The target was an HPt domain-containing protein from Bacillota.

Target sequence: MQTFKEIFEAYGADYETTMERFMGSEETYREFLDMLFDDDNLANLGEAIESGNLDMAFEAAHTLKGVAGNMGLKRLYEAVCDMVDPLRRREQRNDYDVLYESVKTEFHEVDKLRQSLKKGERI

Starting nanobody (VHH), numbered sequentially along the chain: QVQLVESGGGLVQAGGSLRLSCAASRRLSSINAMAWFRQAPGKEREFVAKIIIFADYTTYGDSVKGRFTISRDKGKNTVYLQMDSLKPEDTAVYYCAADEGIFLGTGSDDMTYWGQGTQVTVSS

Here is the predicted structure of the unmutated complex.
Amino acid sequence: MQTFKEIFEAYGADYETTMERFMGSEETYREFLDMLFDDDNLANLGEAIESGNLDMAFEAAHTLKGVAGNMGLKRLYEAVCDMVDPLRRREQRNDYDVLYESVKTEFHEVDKLRQSLKKGERI
Amino acid sequence: QVQLVESGGGLVQAGGSLRLSCAASRRLSSINAMAWFRQAPGKEREFVAKIIIFADYTTYGDSVKGRFTISRDKGKNTVYLQMDSLKPEDTAVYYCAADEGIFLGTGSDDMTYWGQGTQVTVSS
Repeated sequence: MQTFKEIFEAYGADYETTMERFMGSEETYREFLDMLFDDDNLANLGEAIESGNLDMAFEAAHTLKGVAGNMGLKRLYEAVCDMVDPLRRREQRNDYDVLYESVKTEFHEVDKLRQSLKKGERI
Repeated sequence: QVQLVESGGGLVQAGGSLRLSCAASRRLSSINAMAWFRQAPGKEREFVAKIIIFADYTTYGDSVKGRFTISRDKGKNTVYLQMDSLKPEDTAVYYCAADEGIFLGTGSDDMTYWGQGTQVTVSS
């Protein structure tokens, strides 16, 4: 059994800074992490990229950036920033689908973190 | 650079209800928390309620739990405070606050943007 802190830091996140935001409540952090996977923003981003709707793509990506940053999900945050920067300018690009695949990869890694945090809590 | 405008304050009899609104300016795509605080004359500013936007996660001060409800309009930058079963001790200036960060604490120091406040007066 690893602690929440050990699992969280193995992912590469700063436990102290992140938990300060959550008043030290690992339980509440897990609830917020679950809500991230109930949220439609990743799917909405994908649909917006497929349809070429850069306004909707920016909105979804910007929301994901804010949540990832506040939850200490550094790798997901950086992948989303790579999309947010050009989307803020509504740049026409050929590679939004490639950037989106990177975001999906990091989202999957966060899901692994989420499951590990649940497993470390089960006795 | 976010501007918050409260409305819905006024005078109400004890046991009555009011609904406060807080509308935010157009630059809110990065706001992750909105809250209500209140300040009675001669007292410190007191936490009333907070909502964490993406999670619809709400918290309340002990003195208002069960009587007040914070909510938001999806797709708008507006939050509401429904205040039921009002008491004279609820008399205060009510402030809306917002922040880009997610902080579950009840301190006013965690909030960056503040409205100018709306007066609520509960008469006995």

All structures and binding outcomes described here were computational predictions, and none was confirmed by experiment.

## Mutant 1: positions 29, 100 and 103

The first mutant combined p.Ser29Thr in CDR1 with p.Glu100Tyr and p.Phe103Leu in CDR3. Ser29 had hydrogen-bonded to target His62, Glu100 had made a backbone hydrogen bond to target Asn70, and Phe103 had rested against target Arg21. At first assessment, the combination appeared to hurt predicted binding severely. The nanobody could not be placed reliably, so no individual mutation could be blamed. The starting design remained the baseline, the best design so far.

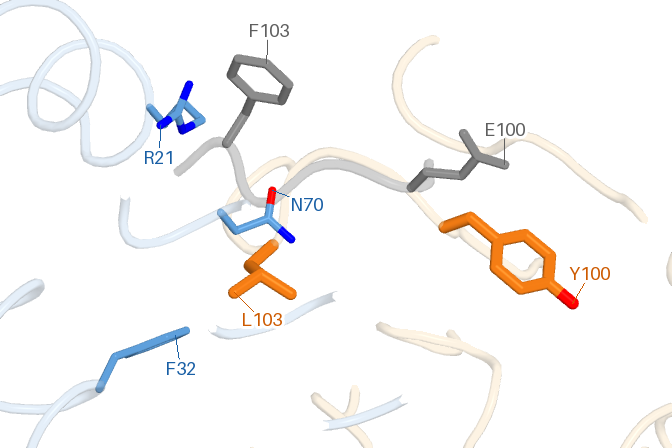
Mutations p.Glu100Tyr and p.Phe103Leu, with old side chains in gray, new ones in orange, and target Arg21, Phe32 and Asn70 in blue. Throughout, dashed lines are the polar contacts of just the one model drawn; the description keeps to bonds found in a majority of the models.

## Mutant 2: position 104

The mutation p.Leu104Phe replaced a CDR3 leucine that contacted target Phe22 and Thr28 and shared a main-chain hydrogen bond with target Arg21. With this substitution, modelled binding became far worse. No dependable complex emerged, and Leu104 was kept. A rigid aromatic ring may have been too large to fit while the backbones stayed paired.

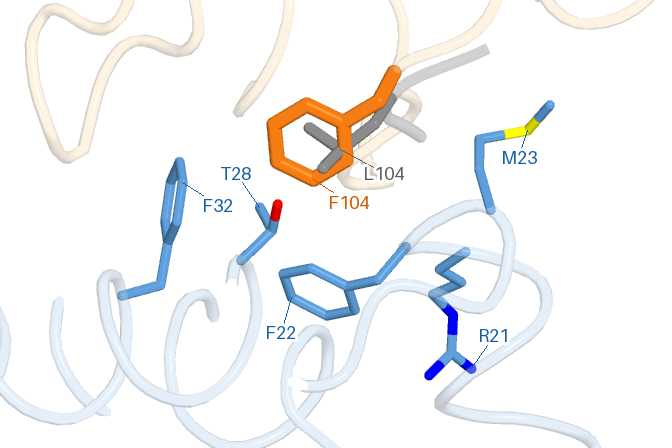
Mutation p.Leu104Phe with target Arg21, Phe22, Thr28 and Phe32.

## Mutant 3: position 55

In CDR2, p.Ala55Met lengthened a side chain lying against target Phe32 and Met35. Relative to the baseline, it made the predicted interaction weaker and was discarded. Methionine reached the same two residues, while binder Tyr57 lost target Thr28. The extra length probably displaced the loop without finding new partners.

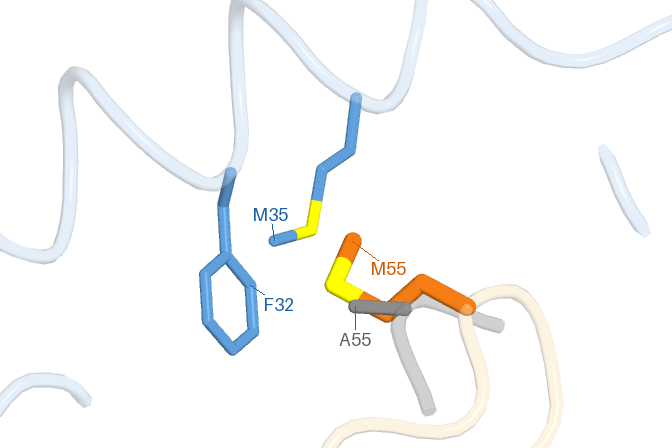
Mutation p.Ala55Met with target Phe32 and Met35.

## Mutant 4: positions 52, 55 and 101

This mutant carried p.Ile52Val and p.Ala55Leu in CDR2 and p.Gly101Gln in CDR3. Ile52 had contacted target Phe32, Ala55 target Phe32 and Met35, and Gly101 had only grazed target Arg21 and Asn70. The set appeared to hurt predicted binding and was dropped.

Val52 scarcely reached Phe32, whereas Leu55 and Gln101 touched what their predecessors had. Binder Ser29 gained a backbone hydrogen bond to target His62, and binder Tyr57 exchanged target Thr28 for Met35. Poorer coverage of Phe32 and crowding at position 55 were both plausible causes.

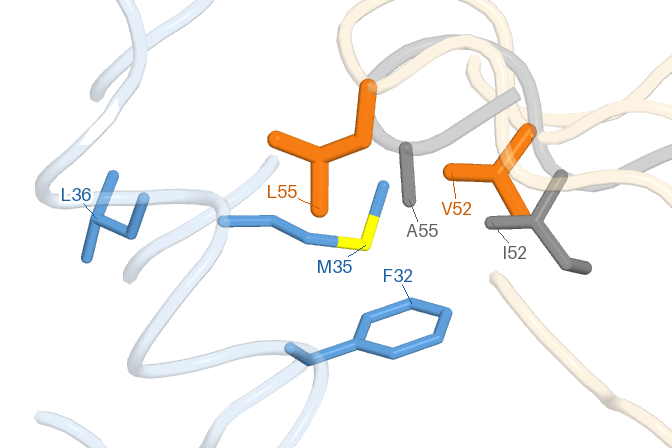
Mutations p.Ala55Leu and p.Ile52Val with target Phe32, Met35 and Leu36.

## Mutant 5: positions 32, 56 and 103

The mutations p.Asn32Met, p.Asp56Ser and p.Phe103Asn altered one residue in each CDR. Asn32 had brushed target Gly66, Val67 and Asn70, Asp56 had no stable partner, and Phe103 had leaned on target Arg21. For this combination, predicted binding improved, and all three mutations entered the baseline.

Binder Met32 settled against target Gly66 and Val67, Ser56 remained unengaged, and Asn103 only skimmed Arg21. A flexible, nonpolar methionine plausibly suited the exposed helix surface at a glycine, although its contribution was not isolated.

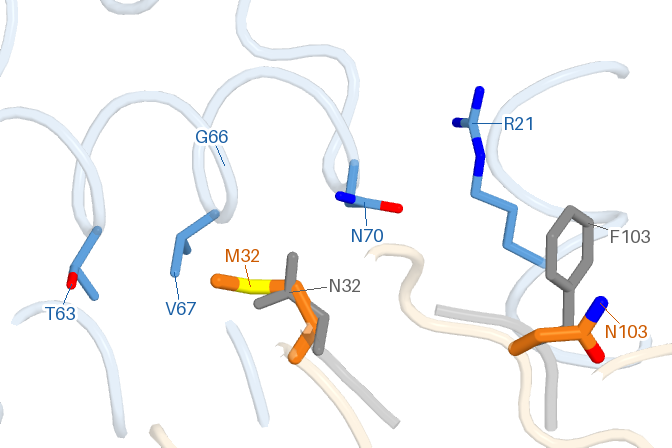
Mutations p.Asn32Met and p.Phe103Asn with target Arg21, Gly66, Val67 and Asn70.

## Mutant 6: position 55

The mutation p.Ala55Pro introduced a ring where alanine had met target Phe32 and Met35. Compared with the baseline, the modelled interaction was much weaker, and alanine stayed. Proline kept both contacts, and binder Phe54 gained target Asp39 and Thr63. In CDR1, however, Ser29 lost its hydrogen bond to target His62, and Met32 left target Gly66 and Val67. The constrained backbone may have reshaped CDR2 and tilted the whole nanobody.

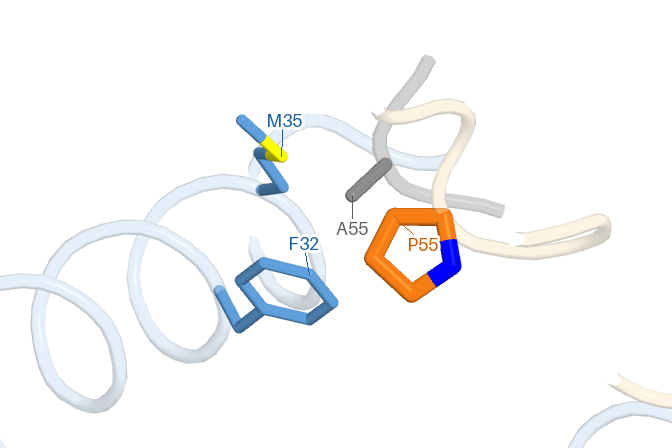
Mutation p.Ala55Pro with target Phe32 and Met35.

## Mutant 7: position 55

With p.Ala55Tyr, the same alanine beside target Phe32 and Met35 became aromatic. This appeared to hurt predicted binding greatly and was not retained. Tyr55 touched both residues and also target Leu36, but binder Phe54 moved off target Phe32 and Met35 toward Asp39, Asn41 and Thr63. Binder Tyr57 lost target Thr28. The tyrosine seemed to have pushed its neighbour from a hydrophobic site onto a more polar surface.

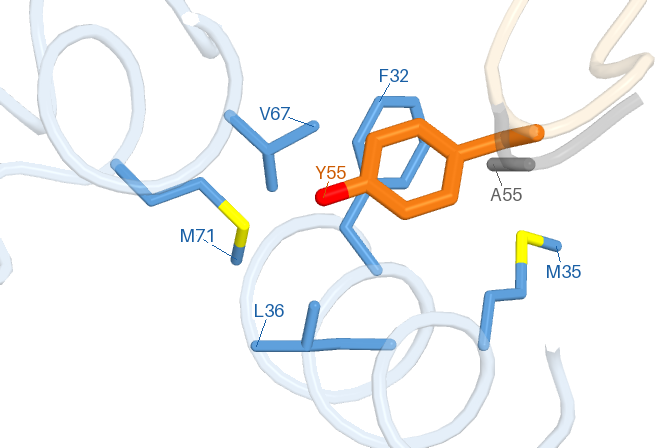
Mutation p.Ala55Tyr with target Phe32, Met35, Leu36 and Val67.

## Mutant 8: position 29

The CDR1 mutation p.Ser29Arg replaced a serine that nestled against target Glu59 and His62 and hydrogen-bonded to the latter. In this case, computed binding worsened, so serine was kept. Arginine made only marginal contact with His62 and no salt bridge to Glu59, while binder Met32 lost target Val67. Its side chain was probably too long to reproduce the close hydrogen bond.

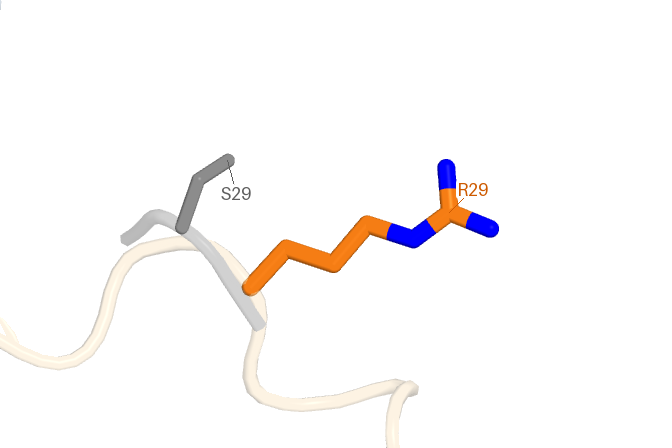
Mutation p.Ser29Arg, with the old binder superposed on the new pose and no target residue near enough to draw.

## Mutant 9: positions 55, 102 and 104

This mutant combined p.Ala55Leu, p.Ile102Ser and p.Leu104Asp. Ala55 had touched target Phe32 and Met35. Ile102 had contacted target Phe22, Phe32 and Asn70, with a backbone hydrogen bond to Asn70, and Leu104 had engaged target Arg21, Phe22 and Thr28. Against the baseline, the predicted interaction was far weaker, and the set was rejected. No credible binding mode was found. Polar and charged groups presumably suited the target's phenylalanines poorly, though Leu55 may also have contributed.

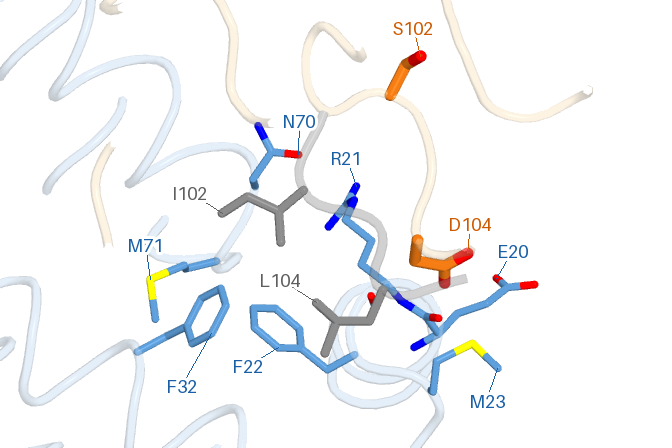
Mutations p.Leu104Asp and p.Ile102Ser, superposed on the earlier design's pose, with target Arg21, Phe22, Phe32 and Asn70.

## Mutant 10: positions 29 and 30

The mutations p.Ser29Leu and p.Ser30Asn changed adjacent CDR1 serines. Ser29 had contacted target Glu59 and hydrogen-bonded to His62, which Ser30 had barely reached. The pair appeared to hurt modelled binding and was set aside. Leu29 retained only Glu59, while Asn30 came to rest against His62. That new contact apparently did not compensate for the lost hydrogen bond, which a leucine side chain cannot supply.

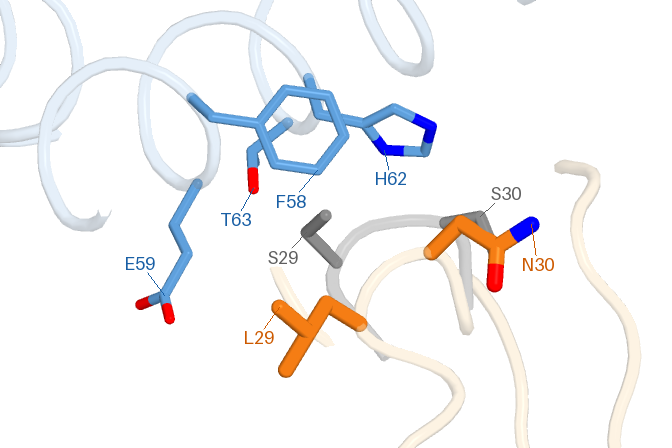
Mutations p.Ser29Leu and p.Ser30Asn with target Phe58, Glu59, His62 and Thr63.

## Mutant 11: positions 55 and 101

Here p.Ala55Asn was paired with p.Gly101Glu. Ala55 had contacted target Phe32 and Met35, and Gly101 had lightly touched target Asn70. With these mutations, predicted binding became better, and both joined the baseline.

Asn55 contacted Met35 alone, and Glu101 grazed target Arg21 and Asn70. Binder Leu104 shifted from target Thr28 to Phe32, and binder Phe54 lost Met35. These contacts did not clearly explain the gain. Asparagine may have suited the CDR2 turn, or glutamate the positive charge of Arg21, although no salt bridge was seen.

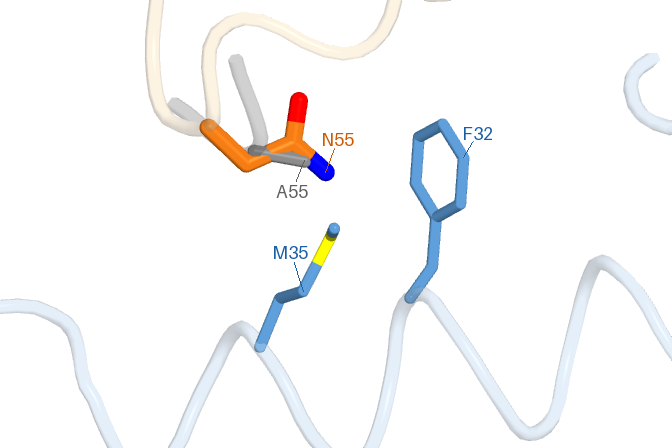
Mutation p.Ala55Asn with target Phe32 and Met35.

## Mutant 12: position 102

The mutation p.Ile102Val removed one carbon from a CDR3 residue that contacted target Phe22 and Asn70 and made a backbone hydrogen bond to Asn70. Relative to the baseline, it weakened the predicted interaction, and isoleucine was retained. Valine preserved both interactions with Asn70 but touched target Phe32 in place of Phe22. The smaller side chain probably filled the space near these rings less completely.

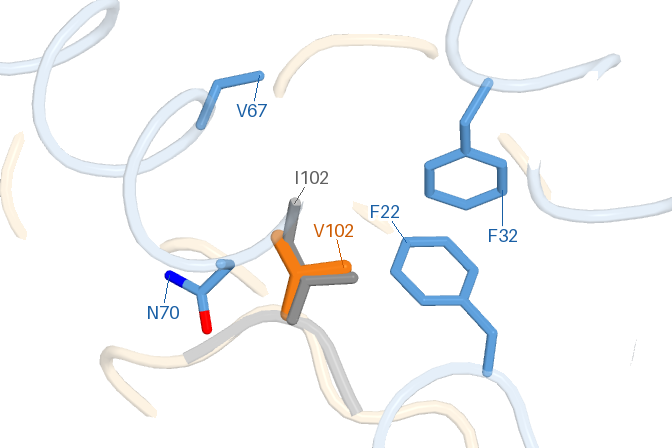
Mutation p.Ile102Val with target Phe22, Phe32, Val67 and Asn70.

## Mutant 13: position 57

In CDR2, p.Tyr57Pro replaced an aromatic residue lying against target Glu31 and Phe32. It appeared to hurt predicted binding substantially and was discarded. Pro57 contacted target Phe32 and Met35, and binder Phe54 gained target Met35 and Asp39, but both Phe54 and binder Leu104 lost Phe32. Removing the broad ring and constraining the backbone likely disrupted the cluster around that target phenylalanine.

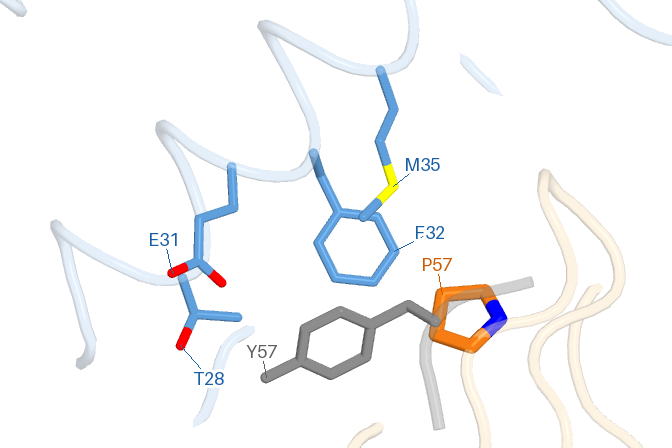
Mutation p.Tyr57Pro with target Thr28, Glu31, Phe32 and Met35.

## Mutant 14: positions 27, 102 and 104

This mutant carried p.Arg27Tyr, p.Ile102Ser and p.Leu104Gln. Arg27 in CDR1 had formed a salt bridge with target Glu59. Ile102 and Leu104 had made backbone hydrogen bonds to target Asn70 and Arg21, respectively, and together covered target Phe22 and Phe32. Here, modelled binding deteriorated sharply, leaving the baseline unchanged. The position of the nanobody became uncertain. Loss of the charge pair, of the hydrophobic side chains, or of both could have been responsible.

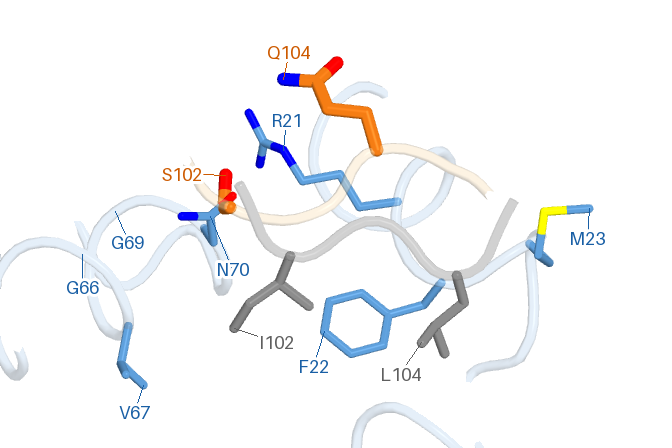
Mutations p.Leu104Gln and p.Ile102Ser, superposed on the earlier design's pose, with target Arg21, Phe22, Val67 and Asn70.

## Mutant 15: position 99

The mutation p.Asp99Ala removed a CDR3 carboxylate that had no persistent contact with the target. Compared with the baseline, it made the predicted interaction stronger and was carried forward. Ala99 also stayed clear of the target, and the only new contact was between binder Phe54 and target Asp39. The benefit was presumably indirect, perhaps through loop conformation or reduced negative charge facing an acidic target.

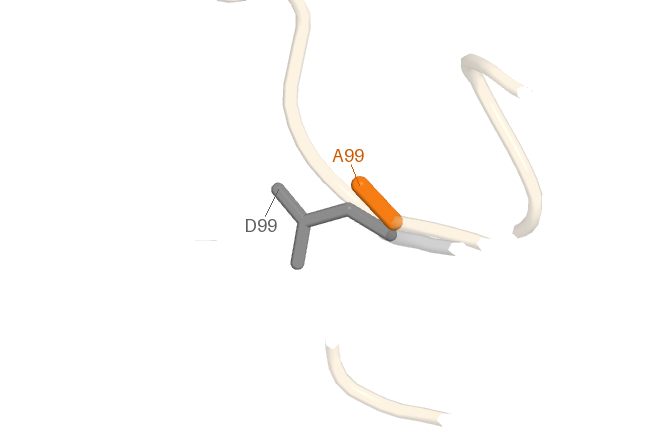
Mutation p.Asp99Ala, with no target residue near enough to draw.

## Mutant 16: positions 102 and 104

The mutations p.Ile102Leu and p.Leu104Ala kept both CDR3 positions nonpolar. Ile102 had contacted target Phe32 and Asn70, and Leu104 target Phe22 and Phe32, each alongside its backbone hydrogen bond. The pair appeared to hurt computed binding severely and was not adopted. No trustworthy arrangement of the complex was obtained. Hydrophobicity alone seemed insufficient, since alanine would leave a gap and leucine branches differently from isoleucine.

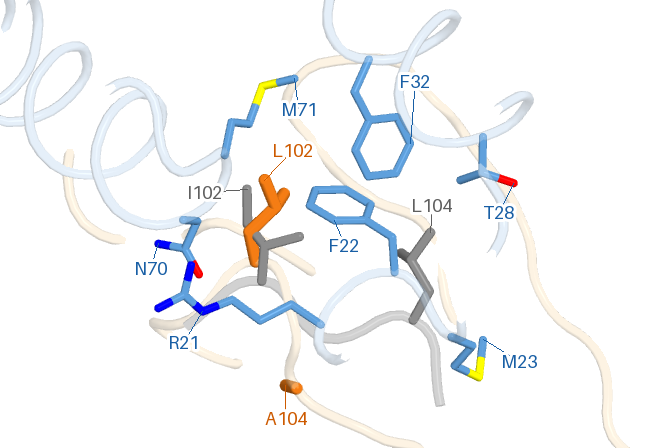
Mutations p.Ile102Leu and p.Leu104Ala with target Arg21, Phe22, Phe32 and Asn70.

## Mutant 17: position 110

Later in CDR3, p.Asp110Val replaced an aspartate with no lasting target contact. For this mutation, predicted binding stayed about where it was, and the baseline kept Asp110. Valine likewise found no partner, suggesting that removing an acidic residue was not beneficial in itself.

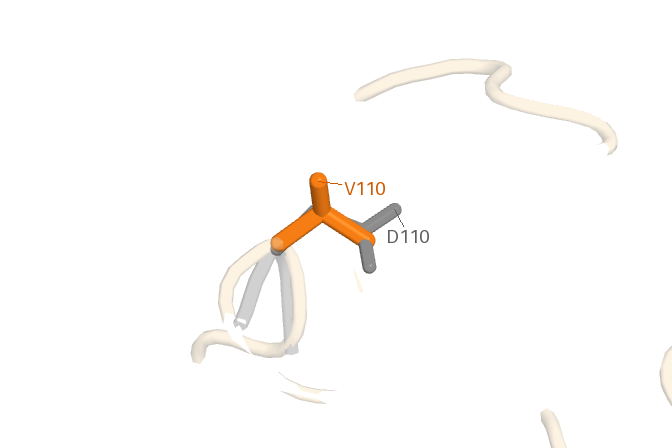
Mutation p.Asp110Val, with no target residue close enough to show.

## Mutant 18: positions 55, 102 and 104

This mutant combined p.Asn55Asp, p.Ile102Leu and p.Leu104Phe. Asn55 had rested on target Met35, Ile102 had engaged target Phe32 and Asn70, and Leu104 had engaged target Arg21, Phe22 and Phe32. Relative to the baseline, the predicted interaction was far weaker, and none of the three was kept. The complex could not be modelled with confidence. Phe104 was a likely cause, having had the same effect alone in mutant 2, but the other mutations were not tested separately.

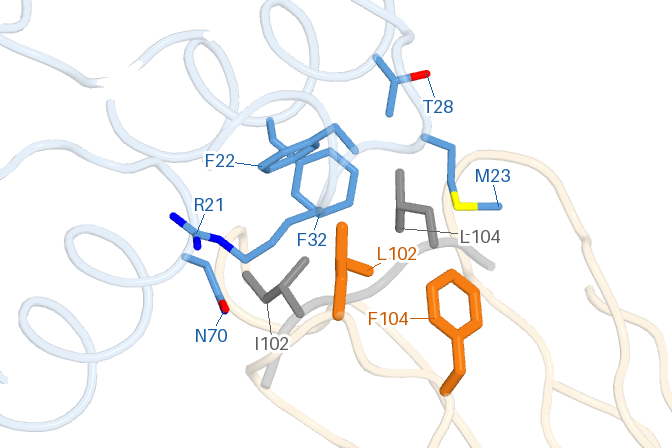
Mutations p.Ile102Leu and p.Leu104Phe with target Arg21, Phe22, Phe32 and Asn70.

## What the predictions favored

The best design was mutant 15, which carried p.Asn32Met, p.Ala55Asn, p.Asp56Ser, p.Asp99Ala, p.Gly101Glu and p.Phe103Asn. Its interface was modelled with confidence, and its predicted binding was far better than that of the starting design.

Final sequence: QVQLVESGGGLVQAGGSLRLSCAASRRLSSIMAMAWFRQAPGKEREFVAKIIIFNSYTTYGDSVKGRFTISRDKGKNTVYLQMDSLKPEDTAVYYCAAAEEINLGTGSDDMTYWGQGTQVTVSS

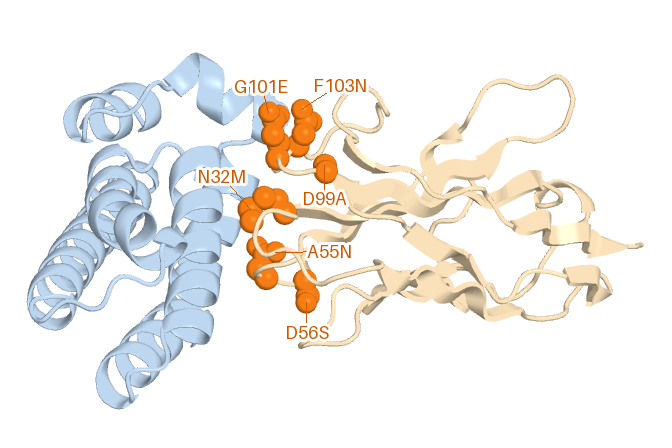
The final complex, with the target in pale blue, the binder in pale orange and side chains that differ from the start as orange spheres.

The predictions favored a closely fitted hydrophobic cluster around target Phe32, formed by binder Ile52, Phe54, Tyr57, Ile102 and Leu104. Phe54 extended to target Leu36, Asp39 and Val67, and Leu104 to target Phe22. In CDR3, medium-sized branched side chains were preferred, with backbone hydrogen bonds from Ile102 to target Asn70 and from Leu104 to target Arg21. In CDR1, a small hydrogen-bonding serine at position 29 suited target His62, while Arg27 paired with target Glu59.

The gains came around this core and in part from combined mutations. They included methionine at binder position 32 against target Gly66, compact asparagine at 55 beside target Met35, and alanine at 99. The predictions argued against replacing Ile102 or Leu104, against bulky side chains at 29 or 55, and against proline at 55 or 57.